# Reshaping a nanobody against a SufE family protein

The surface this nanobody covers lies toward the C-terminal end of a SufE family protein from the Alteromonas/Salinimonas group. It consists mainly of one face of the last helix and a neighbouring loop, with small hydrophobic side chains set among charged and polar ones.

Target: MSEALLPIARQVKAAGSWDELTRQLMLAAKTLPAMPAQLKVEANQVRGCQSKVWLAYNPVLSPAFQGYSEAKIIRGVLTVLLEKANDLSGSQRPAYDYTGYLTRLGISRNISQSRADGVAQIIRRLHELAC

Starting nanobody: QVQLQESGGGLVQAGGSLRLSCAASGTTGSIIVMGWYRQAPGKEREFVAAINSGGRTVYADSVKGRFTISRDNAKNTVYLQMNSLKPEDTAVYYCAVVQEGAGGSEVLRYWGQGTQVTVSS

Predicted starting complex, target first:
Amino acid sequence: MSEALLPIARQVKAAGSWDELTRQLMLAAKTLPAMPAQLKVEANQVRGCQSKVWLAYNPVLSPAFQGYSEAKIIRGVLTVLLEKANDLSGSQRPAYDYTGYLTRLGISRNISQSRADGVAQIIRRLHELAC
Amino acid sequence: QVQLQESGGGLVQAGGSLRLSCAASGTTGSIIVMGWYRQAPGKEREFVAAINSGGRTVYADSVKGRFTISRDNAKNTVYLQMNSLKPEDTAVYYCAVVQEGAGGSEVLRYWGQGTQVTVSS
């Protein structure tokens, strides 16, 4: 493929073990830009997550997607997803295969079911917002 | 397993119209997004239009004002009305569907097999 891996995705892909993947997700979580407090409102909450997750979208801003998660591992996965989503053009976002992206990075096989459910809800919201 | 069946492609003269349909079957949960992509020979697949479950739409700049996307949720079918067709619209048109599985456990994207649209000058 001609598409190069984005910086955070490259670090996650390089993880050789579950422990190293967890460490890279925790490091990724620390790089997520602060989400403005005015965006951490009920309308931006992602439903179906066991911990609070916010996701906001404005296609004329850079970054277009902003988000935060109270749970560190979920925040790490969110950071990886937002790196990709913000790199995509607005026209690429509606049907981008985020689930396949996480699978190719090795994330999907290494998270608990409850975390997987929360991640699925984040992905659902990414698709909904992009239209 | 979700299956997508496109129809409505064909040969049409420039300035003409076609209506594409894509019916989704085998769904197990909510369809979040339905959309259309196209691929001309020697080019990469490109976005055309998408519509979410709430009815909000997005279009590629090259088709705005000429193409209209719509969906029939009862039939799990998306349509693309293509008006004022140009030779550069010639491509294989692919349906894309993003579905949330039962219980919200997984979000997957599916592609159709494609339908040929040929616009002669």

Residues are numbered sequentially along each chain, not by an antibody scheme. All structures and changes in binding described here were computed, and none was measured.

At the start, the binder's F47, A50 and V58 gathered around the target's P94, while Y37 and V98 met A95. CDR1 lay against the helix at R124, H127 and E128, and CDR3 stretched from the target's D97 and T99 to Q121. Each candidate was built on the running best and compared with it. All changes are to binder residues.

## 1. A50L+R56I+A96L

The A50L+R56I+A96L mutant was predicted to bind much less avidly than the starting design. In CDR2, A50 had rested on the target's P94 and R56 on C131, while the binder's A96 only grazed the target's A95. No reliable pose emerged. Leucine may have crowded P94, but the three changes could not be separated.

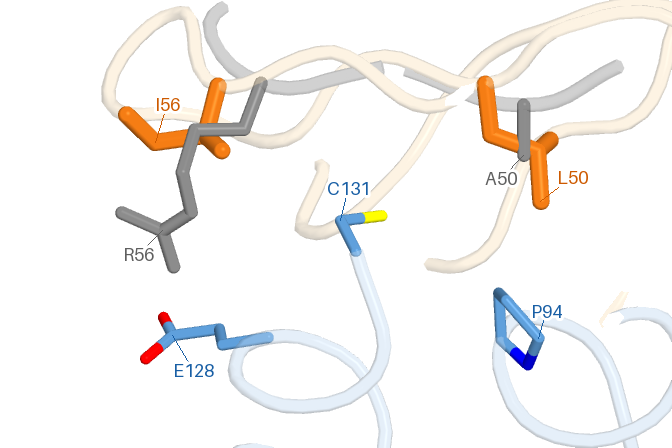
A50L and R56I near the target's P94, E128 and C131, with old side chains gray, new ones orange and target residues blue. These views use one predicted model apiece and draw its polar contacts as dashes; the text counts only contacts that most of the models share.

## 2. A50I+S105V

With A50I+S105V in place, predicted binding fell sharply. I50 reached both P94 and A95 of the target, but the binder's V33 and F47 lost their hold on P94. V105, in CDR3, skimmed the helix much as serine had. A larger residue at 50 probably displaced its neighbours from the proline.

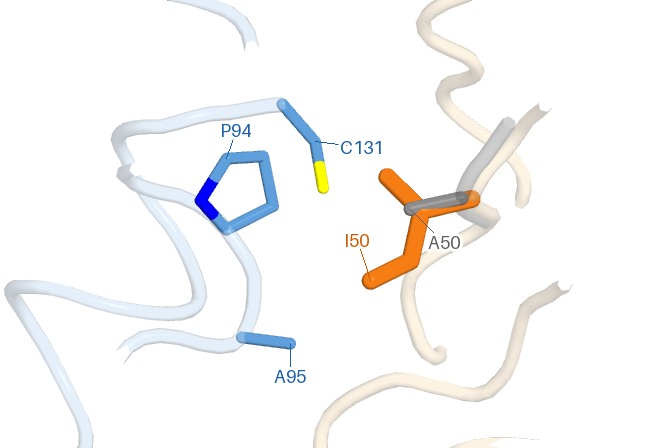
A50I beside the target's P94, A95 and C131.

## 3. G103S+R109I

G103S+R109I rendered the binder more potent in the prediction, and this candidate became the running best. CDR3 position 103 had no lasting target contact before or after. I109 gave up arginine's salt bridge with the target's D97 and its hydrogen bond to the A95 backbone, yet still packed against both residues. V33 slipped off P94. The contacts did not explain the gain, though the salt bridge was evidently dispensable.

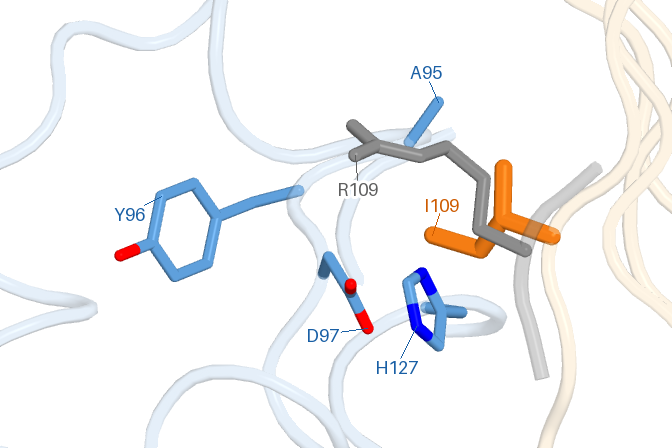
R109I with the target's A95, Y96, D97 and H127.

## 4. S53D+T57L+G104A

S53D+T57L+G104A was expected to leave the binder holding much less tightly. In CDR2, D53 gained a salt bridge with the target's R124 but sat close to the like-charged E128, and L57 remained marginal. A104 lost glycine's backbone hydrogen bond to Q121, and I109 left A95. New contacts from E100 and S105 to the helix apparently did not compensate.

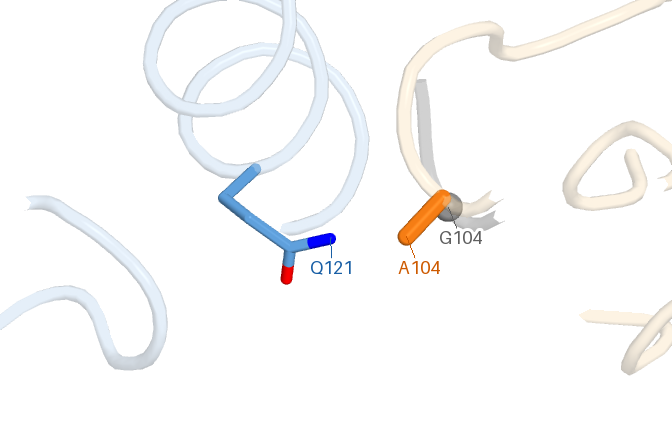
G104A next to the target's Q121.

## 5. R56W+V107A

What R56W+V107A did, in the model, was greatly reduce binding. Tryptophan removed a positive charge near the target's R125 but hardly reached C131. In CDR3, A107 kept the backbone hydrogen bond to T99 while losing valine's packing on I123 and R124, and E100 let go of Q121. Alanine was probably too short to cover the helix.

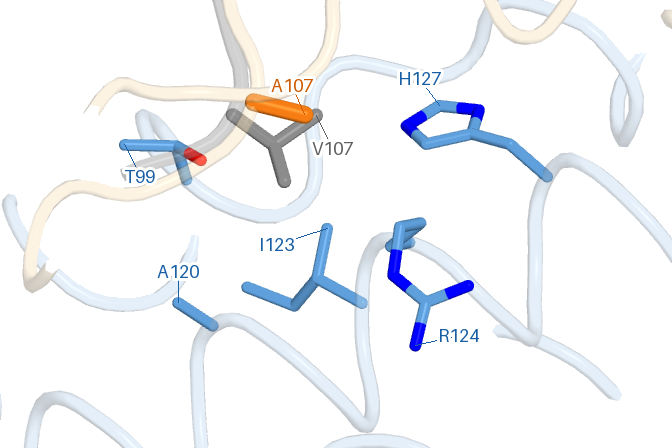
V107A among the target's T99, A120, I123, R124 and H127.

## 6. V33L+V98I

Carrying V33L+V98I, the binder was predicted to attach less firmly. L33, in CDR1, traded the target's H127 for P94 and kept C131, while I98 retained valine's contacts with A95 and H127. Nearby, I32 lost E128 and A50 lost P94, suggesting that the extra bulk disturbed an already close fit.

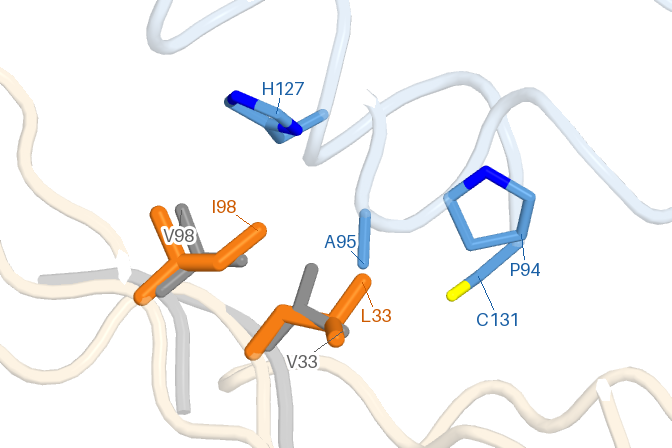
V33L and V98I with the target's P94, A95, H127 and C131.

## 7. E100Q+S105H+I109D

The E100Q+S105H+I109D mutant was computed to bind far less avidly than the running best. Q100 moved its hydrogen bond from the target's Q121 to R124, and H105 added bonds to Q113 and D117. D109, however, lost the packing on A95 and put a carboxylate beside the target's D97. That repulsion was a plausible cause.

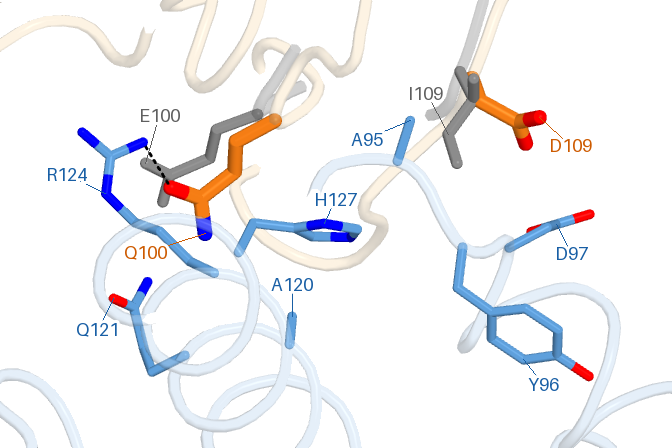
I109D and E100Q with the target's A95, D97, Q121, R124 and H127.

## 8. I51Y+S105R+I109L

With I51Y+S105R+I109L in place, modelled binding dropped steeply. Y51, in CDR2, lost isoleucine's faint touch on the target's C131. R105 formed a salt bridge with D117, and L109 packed as isoleucine had. Yet A50 came away from P94 and V98 from A95, perhaps because the bulky tyrosine shifted the surrounding structure.

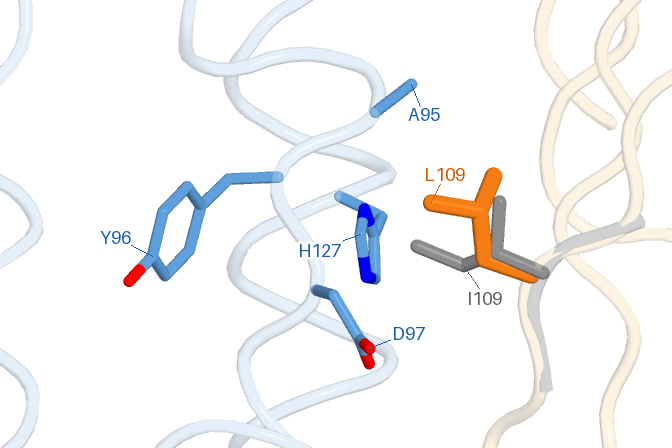
I109L against the target's A95, Y96, D97 and H127.

## 9. S105P+I109V

S105P+I109V rendered the binder neither clearly more nor less potent in the prediction, so it was not kept. P105 settled on the target's D117 and A120, and V109 still covered A95 and D97. S30 gained a hydrogen bond to R124 as E100 lost its bond to Q121. These small shifts may have cancelled.

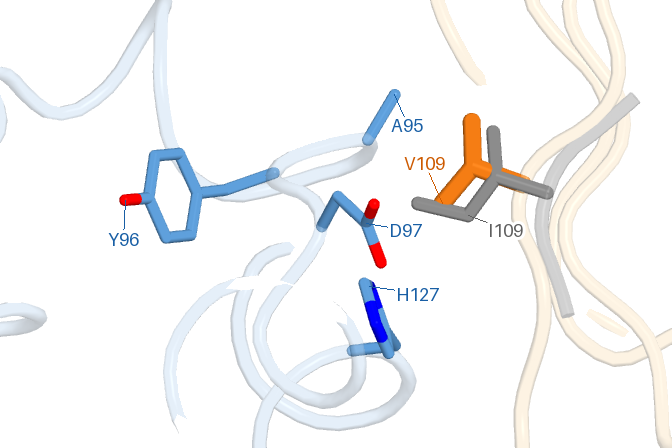
V109, from the I109V change, near the target's A95, Y96, D97 and H127.

## 10. V98T+S105H+V107I

V98T+S105H+V107I was predicted to leave the binder holding much less tightly. H105 hydrogen-bonded to the target's Q113 and D117, and I107 added A120 to valine's contacts. T98 kept H127 but lost A95. A hydroxyl in place of a methyl may have suited that spot poorly, though this loss alone did not clearly account for so large a fall.

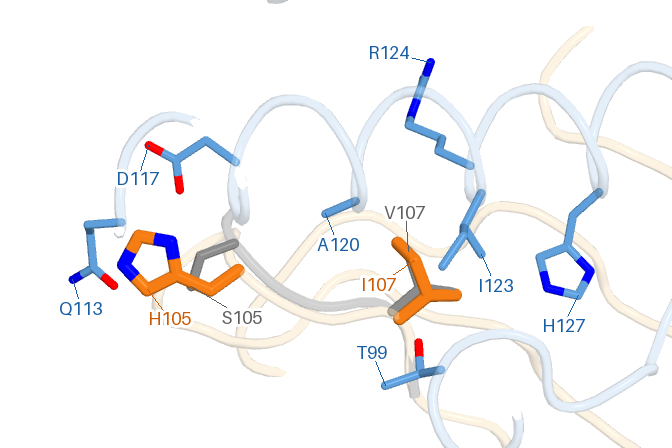
V107I and S105H with the target's T99, Q113, D117, A120, I123 and R124.

## 11. V98K+E100G

What V98K+E100G did, by the calculation, was cut binding severely. No dependable pose was found. V98 had fitted against the target's A95 and H127, an unlikely home for a long, charged lysine. Glycine at 100 also removed the side chain that bonded to Q121 and may have loosened CDR3.

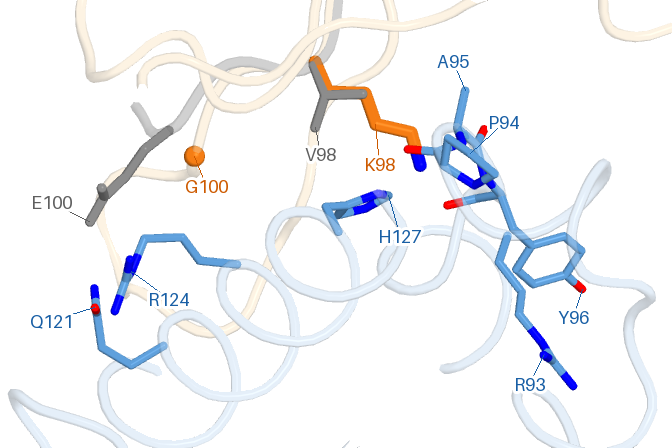
V98K and E100G laid onto the earlier design's pose, near the target's A95, Q121, R124 and H127.

## 12. S53T+T57K+G104A

Carrying S53T+T57K+G104A, the binder was expected to attach less firmly. T53 stayed at the fringe near the target's E128, and K57 made no persistent contact. A104 again lost the backbone hydrogen bond to Q121. Its recurrence from candidate 4 suggested that this turn prefers glycine, although G104A was never tested alone.

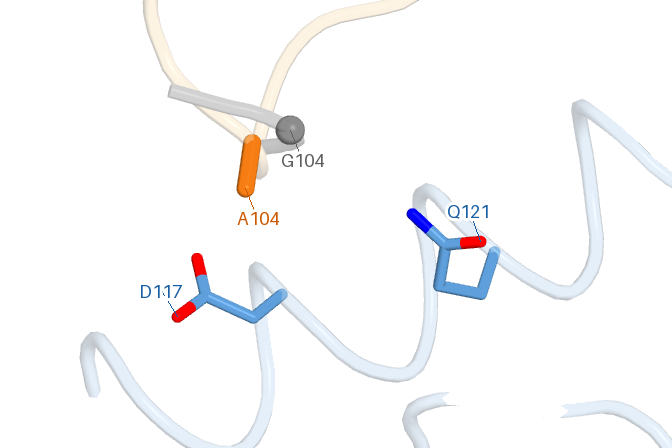
G104A with the target's D117 and Q121.

## 13. V98W+E100Y

The V98W+E100Y mutant was predicted to bind far less avidly than the running best, and it yielded no trustworthy pose. The changes put large rings where valine had met the target's A95 and H127 and glutamate had bonded to Q121. Tryptophan probably overfilled the space at 98.

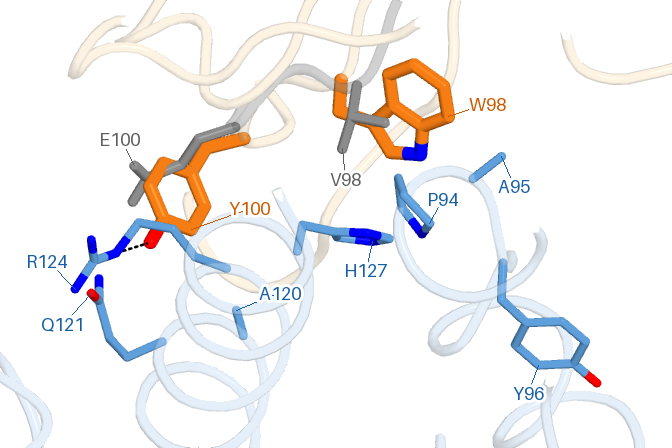
V98W and E100Y near the target's P94, A95, Q121, R124 and H127.

## 14. V58L+E100L+I109Y

With V58L+E100L+I109Y in place, predicted binding rose, making this the running best. Y109 kept the target's A95 and D97, extended onto Y96 and H127, and hydrogen-bonded to H127 and the backbone of Y96 and Y98. A ring tipped with a hydroxyl could thus link the target's loop and helix.

L58 moved from C131 to P94, while L100 gave up the Q121 bond and only brushed the helix. E106 gained packing on T99, whereas I32 lost E128 and V107 lost R124. Tyrosine seemed the likeliest source of the gain, but it was not isolated.

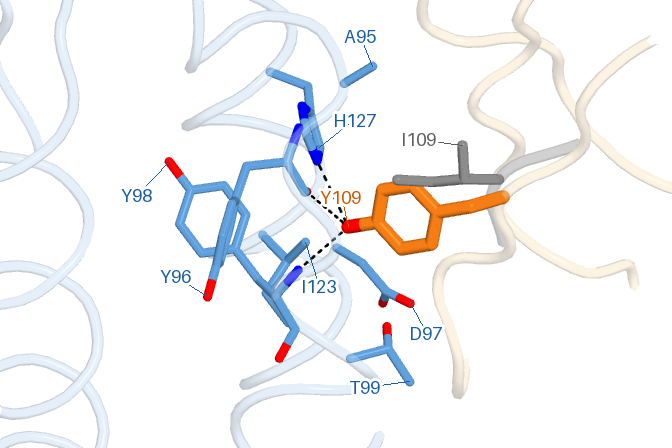
I109Y among the target's A95, Y96, D97, Y98 and H127.

## 15. L58V+V98T

L58V+V98T rendered the binder less potent in the model. V58 returned from the target's P94 to C131, and T98 lost A95, as it had in candidate 10. Both changes withdrew nonpolar contact from the same target loop, and either could have been responsible.

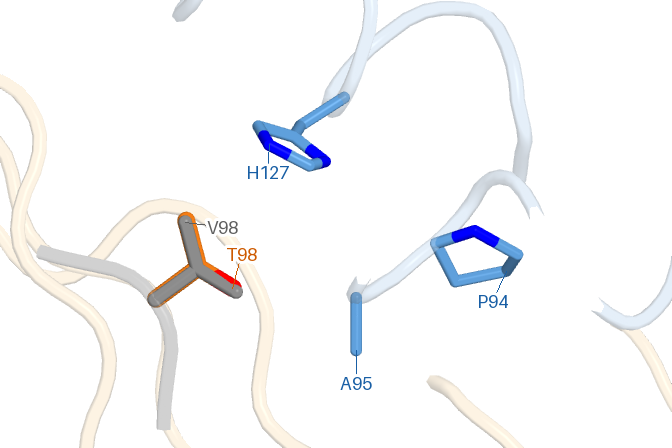
V98T with the target's P94, A95 and H127.

## 16. S105A+E106L

S105A+E106L was computed to leave the binder holding about as tightly, and the running best stayed. A105 skimmed the helix as serine had, and L106 lay on the target's T99 as glutamate had. Neither the hydroxyl nor the charge appeared to matter much.

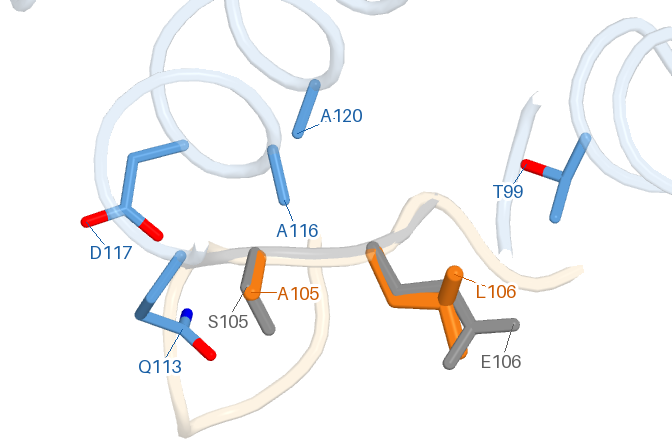
S105A and E106L with the target's T99, Q113, A116, D117 and A120.

## 17. L58T+V107D

What L58T+V107D did, according to the prediction, was greatly weaken binding, and no convincing pose remained. L58 had covered the target's P94, and V107 had covered A120 and I123. Both sites are nonpolar, and burying aspartate against the helix would probably be especially costly.

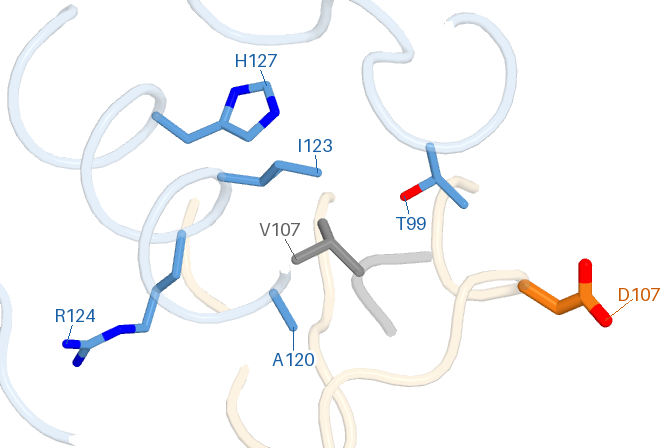
V107D laid onto the earlier design's pose, by the target's T99, A120, I123, R124 and H127.

## 18. G104K+E106T+V107S

Carrying G104K+E106T+V107S, the binder was predicted to attach much less firmly. K104 only grazed the helix, as glycine did in the running best, and T106 loosened the contact with the target's T99. S107 lost both the backbone hydrogen bond to T99 and the packing on A120 and I123, again suggesting that this position needs a hydrophobic side chain.

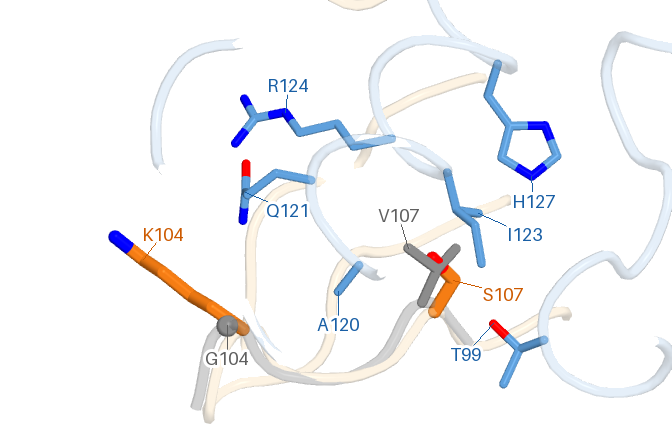
V107S and G104K with the target's T99, A120, Q121, I123 and R124.

## The final design and what the target favors

The overall best was candidate 14, which differed from the start by V58L+E100L+G103S+R109Y. It was predicted to bind far better than the starting nanobody, with a confidently modelled interface.

Final nanobody: QVQLQESGGGLVQAGGSLRLSCAASGTTGSIIVMGWYRQAPGKEREFVAAINSGGRTLYADSVKGRFTISRDNAKNTVYLQMNSLKPEDTAVYYCAVVQLGASGSEVLYYWGQGTQVTVSS

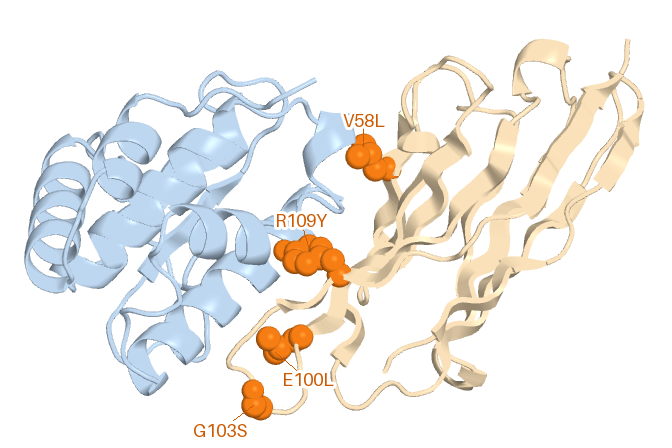
The final complex, with the target pale blue, the binder pale orange and side chains that differ from the start as orange spheres.

The predictions favor a close, mostly nonpolar fit around the target's P94, A95 and H127. On the binder, that means F47, a small A50 and leucine at 58 against P94, with Y37 and V98 on A95 and V33 on H127. N52 and R56 hold the target's C-terminal end. Valine suits 107, where it covers A120 and I123 while its backbone bonds to T99. Tyrosine is favored at 109, where it both packs and hydrogen-bonds between loop and helix.

Positions 105 and 106 appear more tolerant, though new polar contacts from 105 never came with a predicted gain, and the bond from 100 to Q121 seems expendable. Since changes always came in groups, the cautions are inferences. The predictions argue against extra bulk at 33, 50 or 98, polar residues at 98 or 107, shortening 107, replacing G104, and placing a negative charge at 109 beside the target's D97.